# Binding Determinants at an Acidic Helix of a DUF3240 Family Protein

## The target and its site

The target was a DUF3240 family protein, possibly one domain of it.

Target sequence: MEYLLRLNIPPNLEEDVVDFLLGSDGIKGFQSLPVRGHGLAGAMSIAEQVAGRRQRIQFEIMLDADRLDALLQRLEEAFPVRDAIYWVTPIVRSGRLLATADS

The site ran along target helical residues E15, D16, V18, D19, F20, L22 and G23 into loop residues S24 and D25. It combined strong negative charge with a small nonpolar patch around V18 and L22.

The starting binder was a 66-residue minibinder.

Starting sequence: MKKKKKKIKVKIQKITPEQERRFREHYRRRRSVKRTVRLPDGKLRPVTVDYKFIGGYRIKIYYLDN

In silico complex, binder last:
């Protein structure tokens, strides 16, 4: 069973999180995308308020279900930030459109 | 004359061959990246981070930008 972990962070952490995930075990893949946050409390800098931006980076991380707790704990240890949030959804099915040879 | 940068931190990480492949693909030929890091004094500073791969390890070297 596979999970999709969505991790929403301040933009200045993006490269650090990419680097962390590249060195992590048990991750099938991940991507990041810029998103605009709405309804999030505080933490906007003055520059962000002036620019009218609530810019966040959302990581979408695919992993096996039995790897989730270890990854979350490592993320909490590596990125002890209060304005990072996450949620998890099950993946019903995933695959490559052009399947590789059986391993 | 080379530009001198002050080395401020070295981190060494044991990696698997698969992790090394992922790092090499992501960074390609980039030996260094610029980041903003918080120093122990609480100040955010621009730094350059160099990466080296040696014998199952990745070495990160942090330099203060001049």
């Amino acid at each position: 069973m596979e999970y999709l972990l969505r991790l929403n962070i301040p933009p200045n952490l993006e490269e650090d999180v990419v680097d962390f995930l590249l060195g992590s075990d048990g991750i099938k893949g991940f991507q990041s995308l810029p998103v605009r946050g709405h309804g999030l409390a505080g933490a906007m800098s003055i520059a962000e308020q002036v620019a009218g931006r609530r810019q966040r980076i959302q990581f979408e991380i695919m992993l096996d279900a039995d790897r989730l707790d270890a990854l979350l704990q490592r993320l909490e240890e590596a990125f002890p930030v209060r304005d990072a949030i996450y949620w998890v959804t099950p993946i019903v099915r995933s695959g490559r459109l052009l399947a590789t040879a059986d391993s | 004359m080379k530009k001198k940068k002050k080395k401020i931190k070295v981190k060494i990480q044991k990696i698997t061959p698969e992790q090394e492949r992922r790092f090499r693909e992501h960074y390609r030929r980039r030996r260094s990246v610029k980041r903003t890091v918080r120093l122990p004094d609480g100040k955010l500073r621009p730094v350059t981070v160099d990466y080296k791969f040696i014998g199952g390890y990745r070495i990160k070297i942090y330099y203060l930008d001049n």

Its helix 1 supplied most of the modelled contacts. The side chain of Q19 hydrogen-bonded to the backbone of target G23 and to D25, and R22 reached the backbone of S24. F23 lay against D19, L22 and G23, H26 against V18 and L22, and Y27 hydrogen-bonded to D19. From the strands, R35 formed salt bridges with D16 and D19, while R58 and K60 each paired with D19.

No binder described here was made or tested; structures and binding effects alike are computed predictions. Mutations were applied to the best design so far, "the parent", which was replaced only when a variant was predicted to bind better.

## Strand 3 and the N-terminal loop

The first step was L44->E, on binder strand 3. L44 had no steady contact with the target. Relative to the parent, predicted binding deteriorated, and the parent was kept. E44 could not be placed reliably, so the contacts do not explain the result. The mutation did exchange a nonpolar side chain for a charged one, which may have mattered within the binder itself.

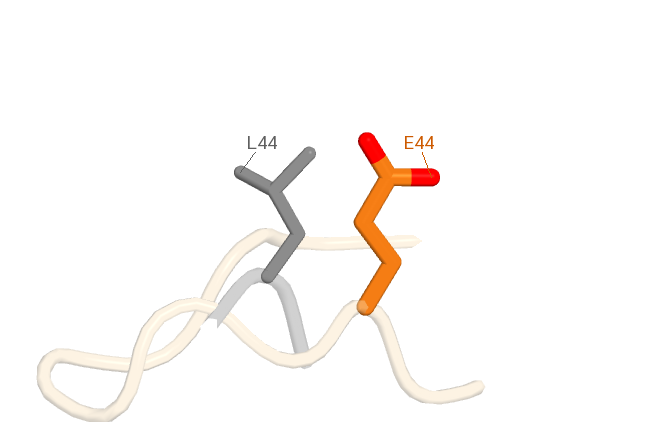
Close-up of L44->E, with the old side chain in gray and the new one in orange; no target residue (blue) is close enough to be drawn. Each close-up shows one of several predicted models, with close polar atoms joined by dashes; the text counts only contacts that most of the models share.

The next step was K2->A, in the N-terminal loop, where K2 did not touch the target. Our model suggested that K2->A left recognition of the target about the same, and the parent stayed. A2 also made no contact, although binder H26 gained a hydrogen bond to E15 and R35 came to rest against E15. Losing a charge this far from the site probably cost little.

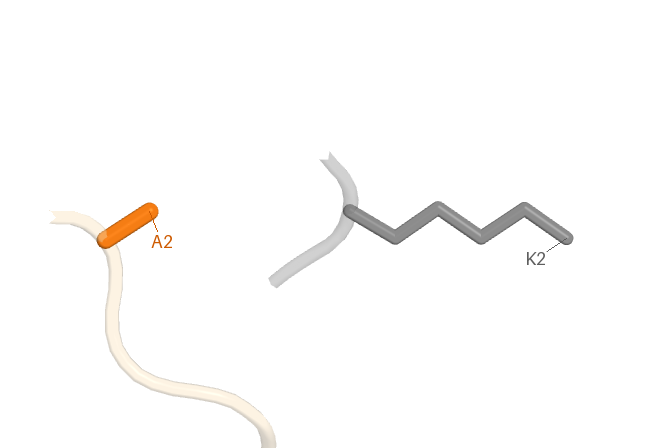
Close-up of K2->A, with the old binder laid onto the new pose; no target residue is close enough to be drawn.

## Strand 4 opposite D19

Two strand 4 mutations were then made together: R58->F and I61->A. R58 had formed a salt bridge with target D19, while I61 had no target contact. Our calculations indicated that the pair favored complex formation, and this variant became the parent. F58 only grazed D19, and A61 touched nothing. Elsewhere, K11 gained a salt bridge with D16, the Q13 side chain a hydrogen bond to the backbone of D19, and R22 a salt bridge with D25; R35 lost its bridges to D16 and D19 and now lay against E15. Other basic residues may have compensated for the lost arginine charge, but the two mutations cannot be separated.

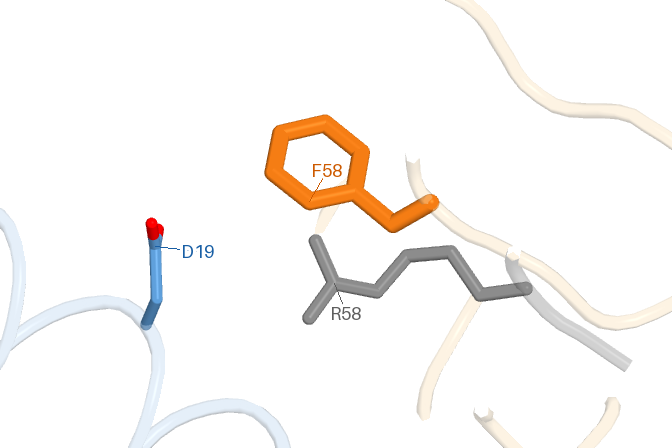
Close-up of R58->F beside target residue D19.

## Helix 1 from L22 to D25

Q19->N and R35->Q came next. Q19 hydrogen-bonded to the G23 backbone and to D25 and packed on G23; R35 lay against E15. If both mutations are made, the binder is predicted to bind about equally well, so the parent was retained. N19 kept its G23 contacts but lost D25, and Q35 still lay against E15. R22 lost its salt bridge with D25, and binder E18 came near that like-charged residue. The retained G23 contacts may have helped preserve binding.

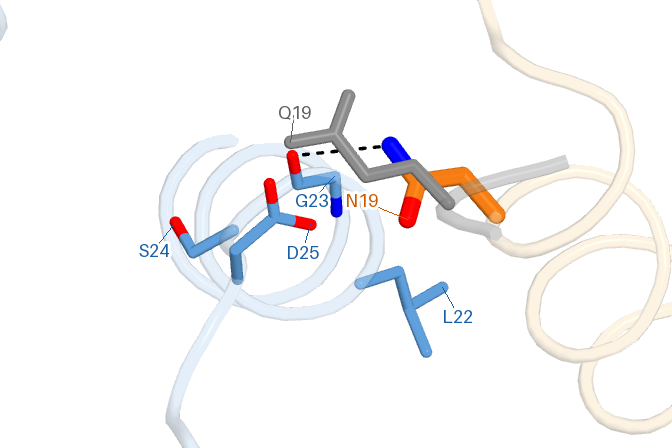
Close-up of Q19->N near target residues L22, G23, S24 and D25.

The following step combined R22->N, F23->M and F58->L. R22 hydrogen-bonded through its side chain to the backbone of L22 and S24 and formed a salt bridge with D25. F23 packed on D19, L22 and G23, and F58 grazed D19. Relative to the parent, predicted binding deteriorated sharply, and the parent stood. None of the new side chains could be placed reliably. Loss of the arginine's charge and of F23's aromatic ring are both plausible causes, not separable here.

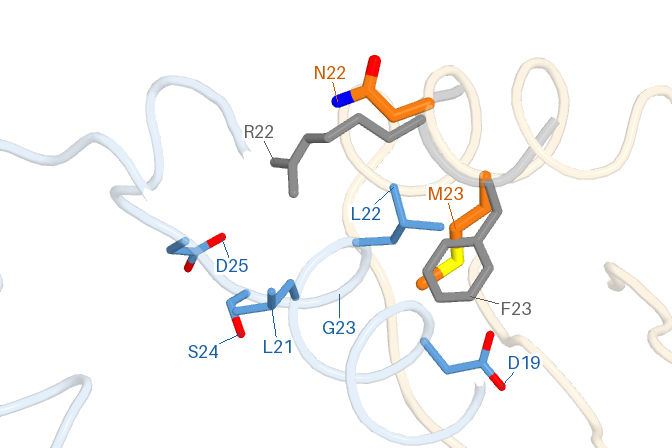
Close-up of F23->M and R22->N near target residues D19, L21, L22, G23, S24 and D25.

## Strand 2 and the loop before it

R29->D, V33->M and R38->E were made together, the first in the loop and the others on strand 2. None of the original residues had a steady target contact. Our model suggested that the set enhanced recognition of the target, and it was carried forward as the parent. Only E38 came near the target, lightly touching N12. The contacts do not account for the gain, nor do they show which mutation mattered.

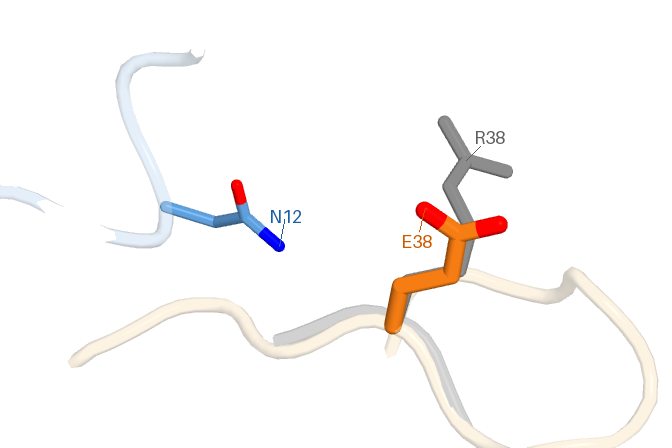
Close-up of R38->E near target residue N12, with the old binder laid onto the new pose.

## F23 and strand 1

F23->Y was paired with M33->L. F23 packed on D19, L22 and G23; M33 had no target contact. Our calculations indicated that the pair strongly disfavored complex formation, and the parent was kept. Neither new side chain had a reliable position. Tyrosine keeps the ring but adds a polar hydroxyl, which may have suited this partly nonpolar spot poorly, though M33->L could have contributed.

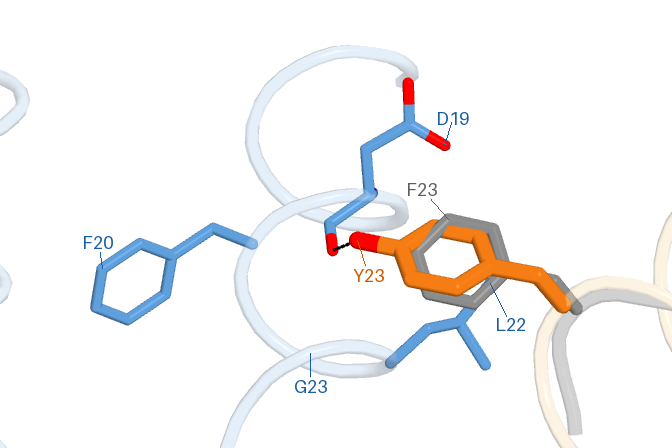
Close-up of F23->Y near target residues D19, F20, L22 and G23.

On strand 1, K11->L and Q13->L were combined. K11 formed a salt bridge with D16, and the Q13 side chain hydrogen-bonded to the backbone of D19. If both mutations are made, the binder is predicted to bind far worse; the parent remained in place. L11 packed on D19 and L13 grazed it. K9 picked up a salt bridge with D16, but R22 lost its own with D25. Leucine can replace neither the charge of lysine nor the hydrogen bonding of glutamine, a likely handicap on this acidic surface.

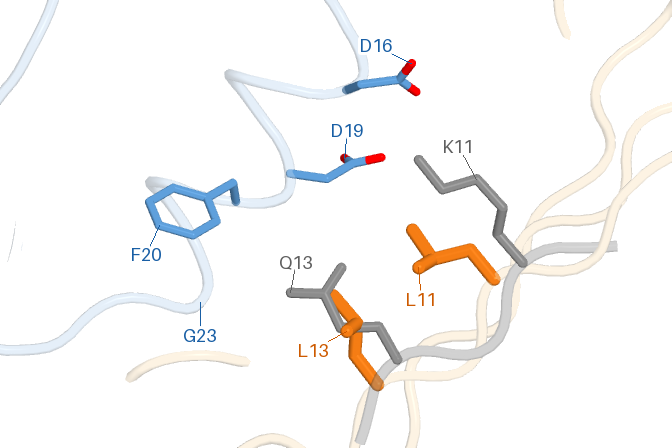
Close-up of Q13->L and K11->L near target residues D16, D19, F20 and G23.

## The polar contacts of helix 1

Q19->K and Y27->K placed two lysines on helix 1. Q19 contacted G23 and D25 as before, and Y27 hydrogen-bonded to D19. Relative to the parent, predicted binding deteriorated greatly, and the parent was retained. Neither lysine could be placed with confidence. Added positive charge apparently did not make up for the original polar contacts, even beside acidic residues.

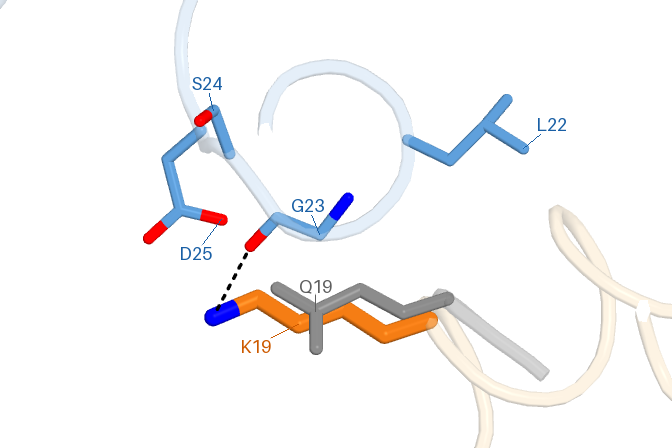
Close-up of Q19->K near target residues L22, G23, S24 and D25.

Q13->R and Q19->H were tested next. Q13 held the backbone of D19, while Q19 held G23 and D25. Our model suggested that the pair hindered recognition of the target, and the parent stayed. H19 kept the earlier contacts and also packed on S24. R13 packed on D19 without the former hydrogen bond, and R22 packed on L22 but lost its salt bridge with D25. The lost polar contacts may explain the decline, although the pair was not split.

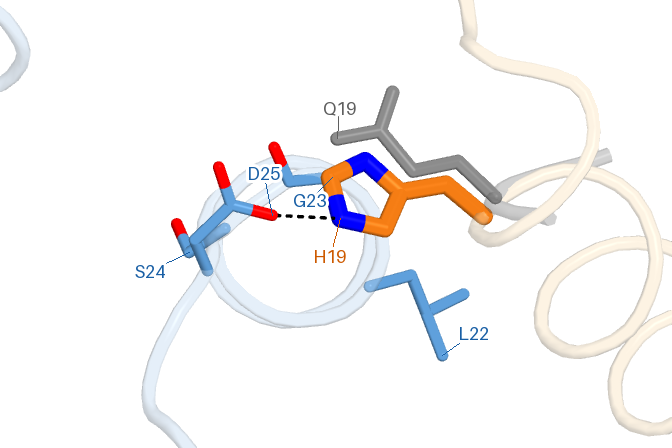
Close-up of Q19->H near target residues L22, G23, S24 and D25.

F23->N was then combined with E38->K. F23 packed on D19, L22 and G23, and E38 lightly touched N12. Our calculations indicated that the pair strongly disfavored complex formation, leaving the parent unchanged. Neither new residue had a dependable pose. Asparagine is smaller and polar, so it probably could not replace the phenylalanine's nonpolar surface; any effect of E38->K remained hidden.

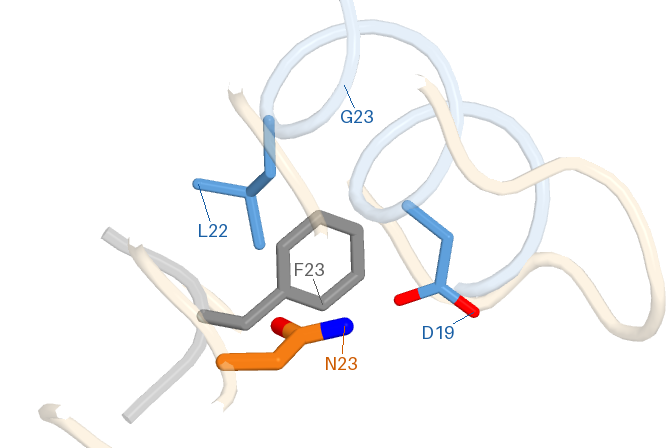
Close-up of F23->N near target residues D19, L22 and G23, with the variant laid onto the earlier design's pose.

R21->A changed a helix 1 residue that had no steady target contact. If R21->A is made, the binder is predicted to bind about equally well; the parent was kept. A21 made no contact either, which is consistent with this arginine lying outside the interface.

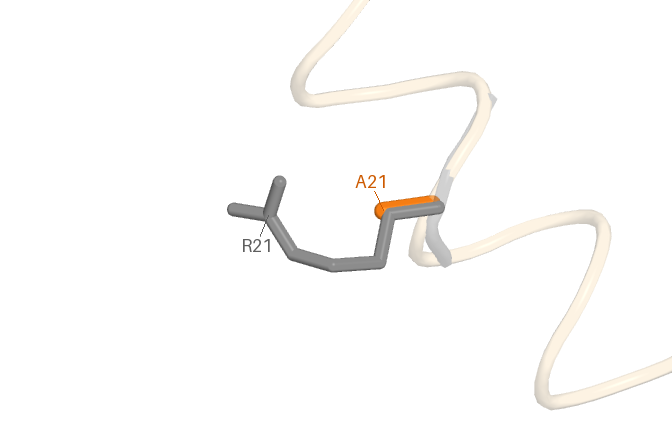
Close-up of R21->A; no target residue is close enough to be drawn.

## Strand 1 and the F23 contact

I12->K altered a strand 1 residue that did not touch the target. Relative to the parent, predicted binding persisted nearly unchanged, and the parent stayed. K12 also made no contact, though K60 gained a salt bridge with E15. A positive charge at position 12 seemed to be tolerated but to bring no clear benefit.

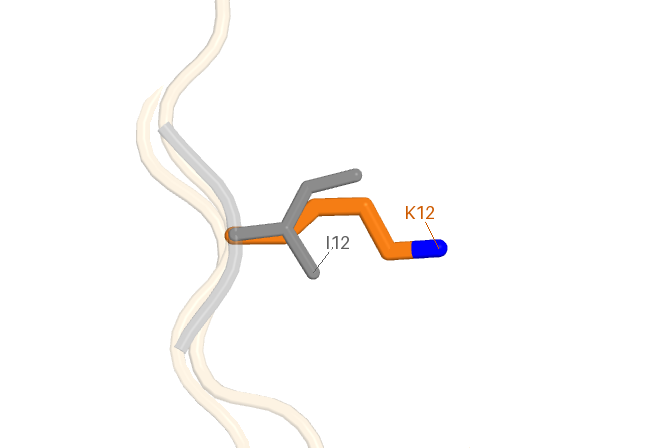
Close-up of I12->K; no target residue is close enough to be drawn.

F23->L was made alone, replacing the residue packed on D19, L22 and G23. Our model suggested that F23->L severely hindered recognition of the target, and the parent was retained. L23 packed only on L22. Y27, F58 and K60 now packed on D19, but Q13 lost its hydrogen bond to the D19 backbone. Since leucine is also nonpolar, the loss of the larger aromatic ring is the likeliest reason.

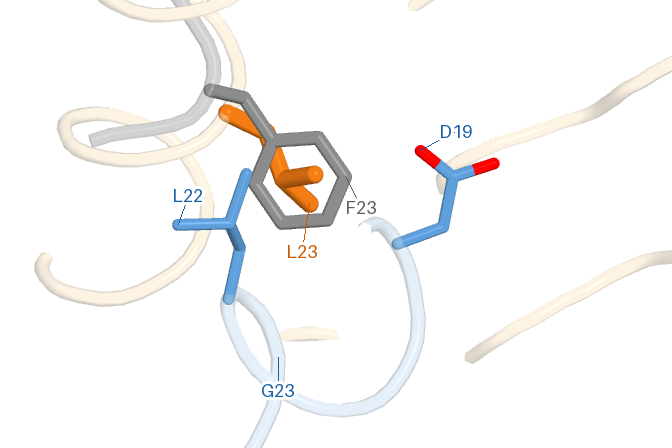
Close-up of F23->L near target residues D19, L22 and G23.

F23->Y returned alongside M33->V and R35->Y. F23 made its usual contacts, M33 made none, and R35 lay against E15. Our calculations indicated that the set strongly disfavored complex formation, and the parent stood. No new side chain was placed reliably. The tyrosine hydroxyl may again have been unwelcome, while R35->Y also removed a positive charge near E15.

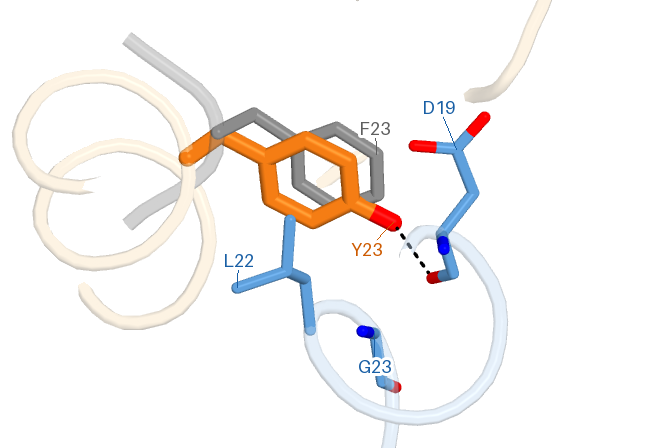
Close-up of F23->Y near target residues D19, L22 and G23.

## Strand 3 away from the target

Y51->I changed a strand 3 residue with no steady target contact. If Y51->I is made, the binder is predicted to bind better, and this variant became the parent. I51 did not touch the target either. F58 now packed more firmly on D19, while R22 lost its salt bridge with D25. These mixed changes do not clearly explain the improvement.

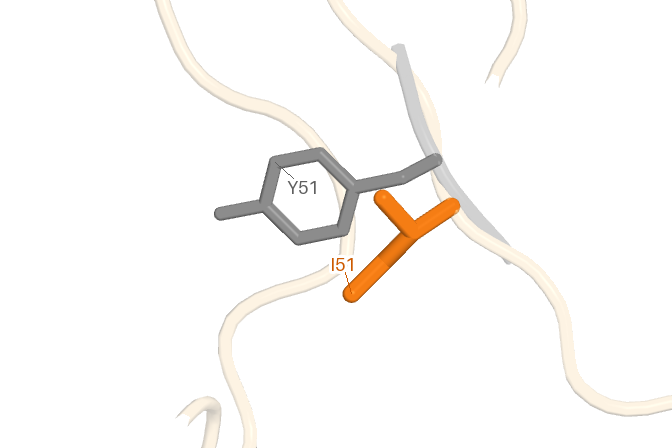
Close-up of Y51->I; no target residue is close enough to be drawn.

## Helix 1 at V18 and L22

F23->L, H26->Q and D29->G were made together. F23 packed on D19, L22 and G23, H26 packed on V18 and L22, and D29 had no target contact. Relative to the parent, predicted binding deteriorated sharply, and the parent was kept. None of the three replacements had a reliable pose. The loss of F23's aromatic ring probably contributed, as with F23->L alone; the shares of the other two mutations are unknown.

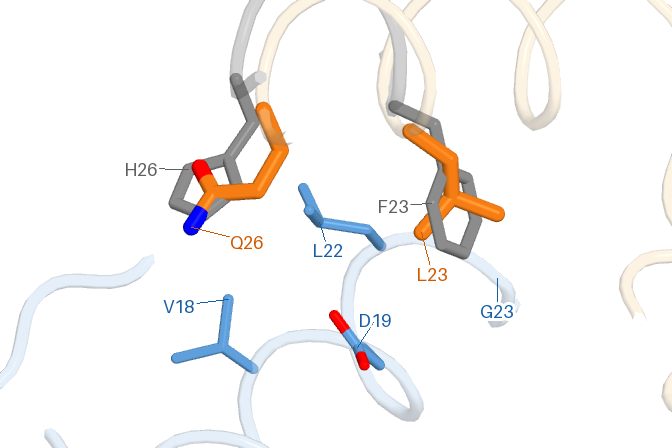
Close-up of F23->L and H26->Q near target residues V18, D19, L22 and G23.

## The final design

The best design was the parent carrying R29->D, V33->M, R38->E, Y51->I, R58->F and I61->A. It was predicted to bind far better than the starting binder, with a confidently modelled interface.

Final sequence: MKKKKKKIKVKIQKITPEQERRFREHYRDRRSMKRTVELPDGKLRPVTVDIKFIGGYFIKAYYLDN

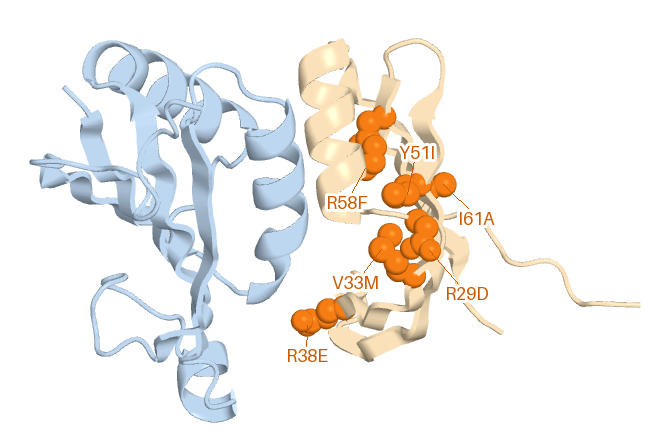
The whole final complex, with the target in pale blue, the binder in pale orange and the side chains that differ from the start shown as orange spheres.

## What this target wants from a binder

The predictions favored a phenylalanine at binder position 23, packed on D19, L22 and G23. Leucine alone was predicted to be far worse, and every variant containing tyrosine, asparagine or methionine there also fell sharply, though always with other mutations. The position appeared to need a side chain both aromatic and nonpolar.

Around it, polar and basic side chains suited the acidic surface. K11 paired with D16, K60 with E15 and D19, and R35 with E15. Q13 held the D19 backbone, Q19 held G23 and D25, R22 held the backbone of L22 and S24, and Y27 held D19. Position 19 tolerated asparagine in one pair, while lysine appeared only in a much poorer one. Leucines at 11 and 13 together were best avoided. H26 covered V18 and L22, but its own importance was never isolated.

Positive charge was not needed everywhere: phenylalanine at 58 was part of a predicted improvement. Positions without target contact also mattered, as Y51->I and L44->E showed in opposite directions, so they merit testing even when contacts offer no explanation.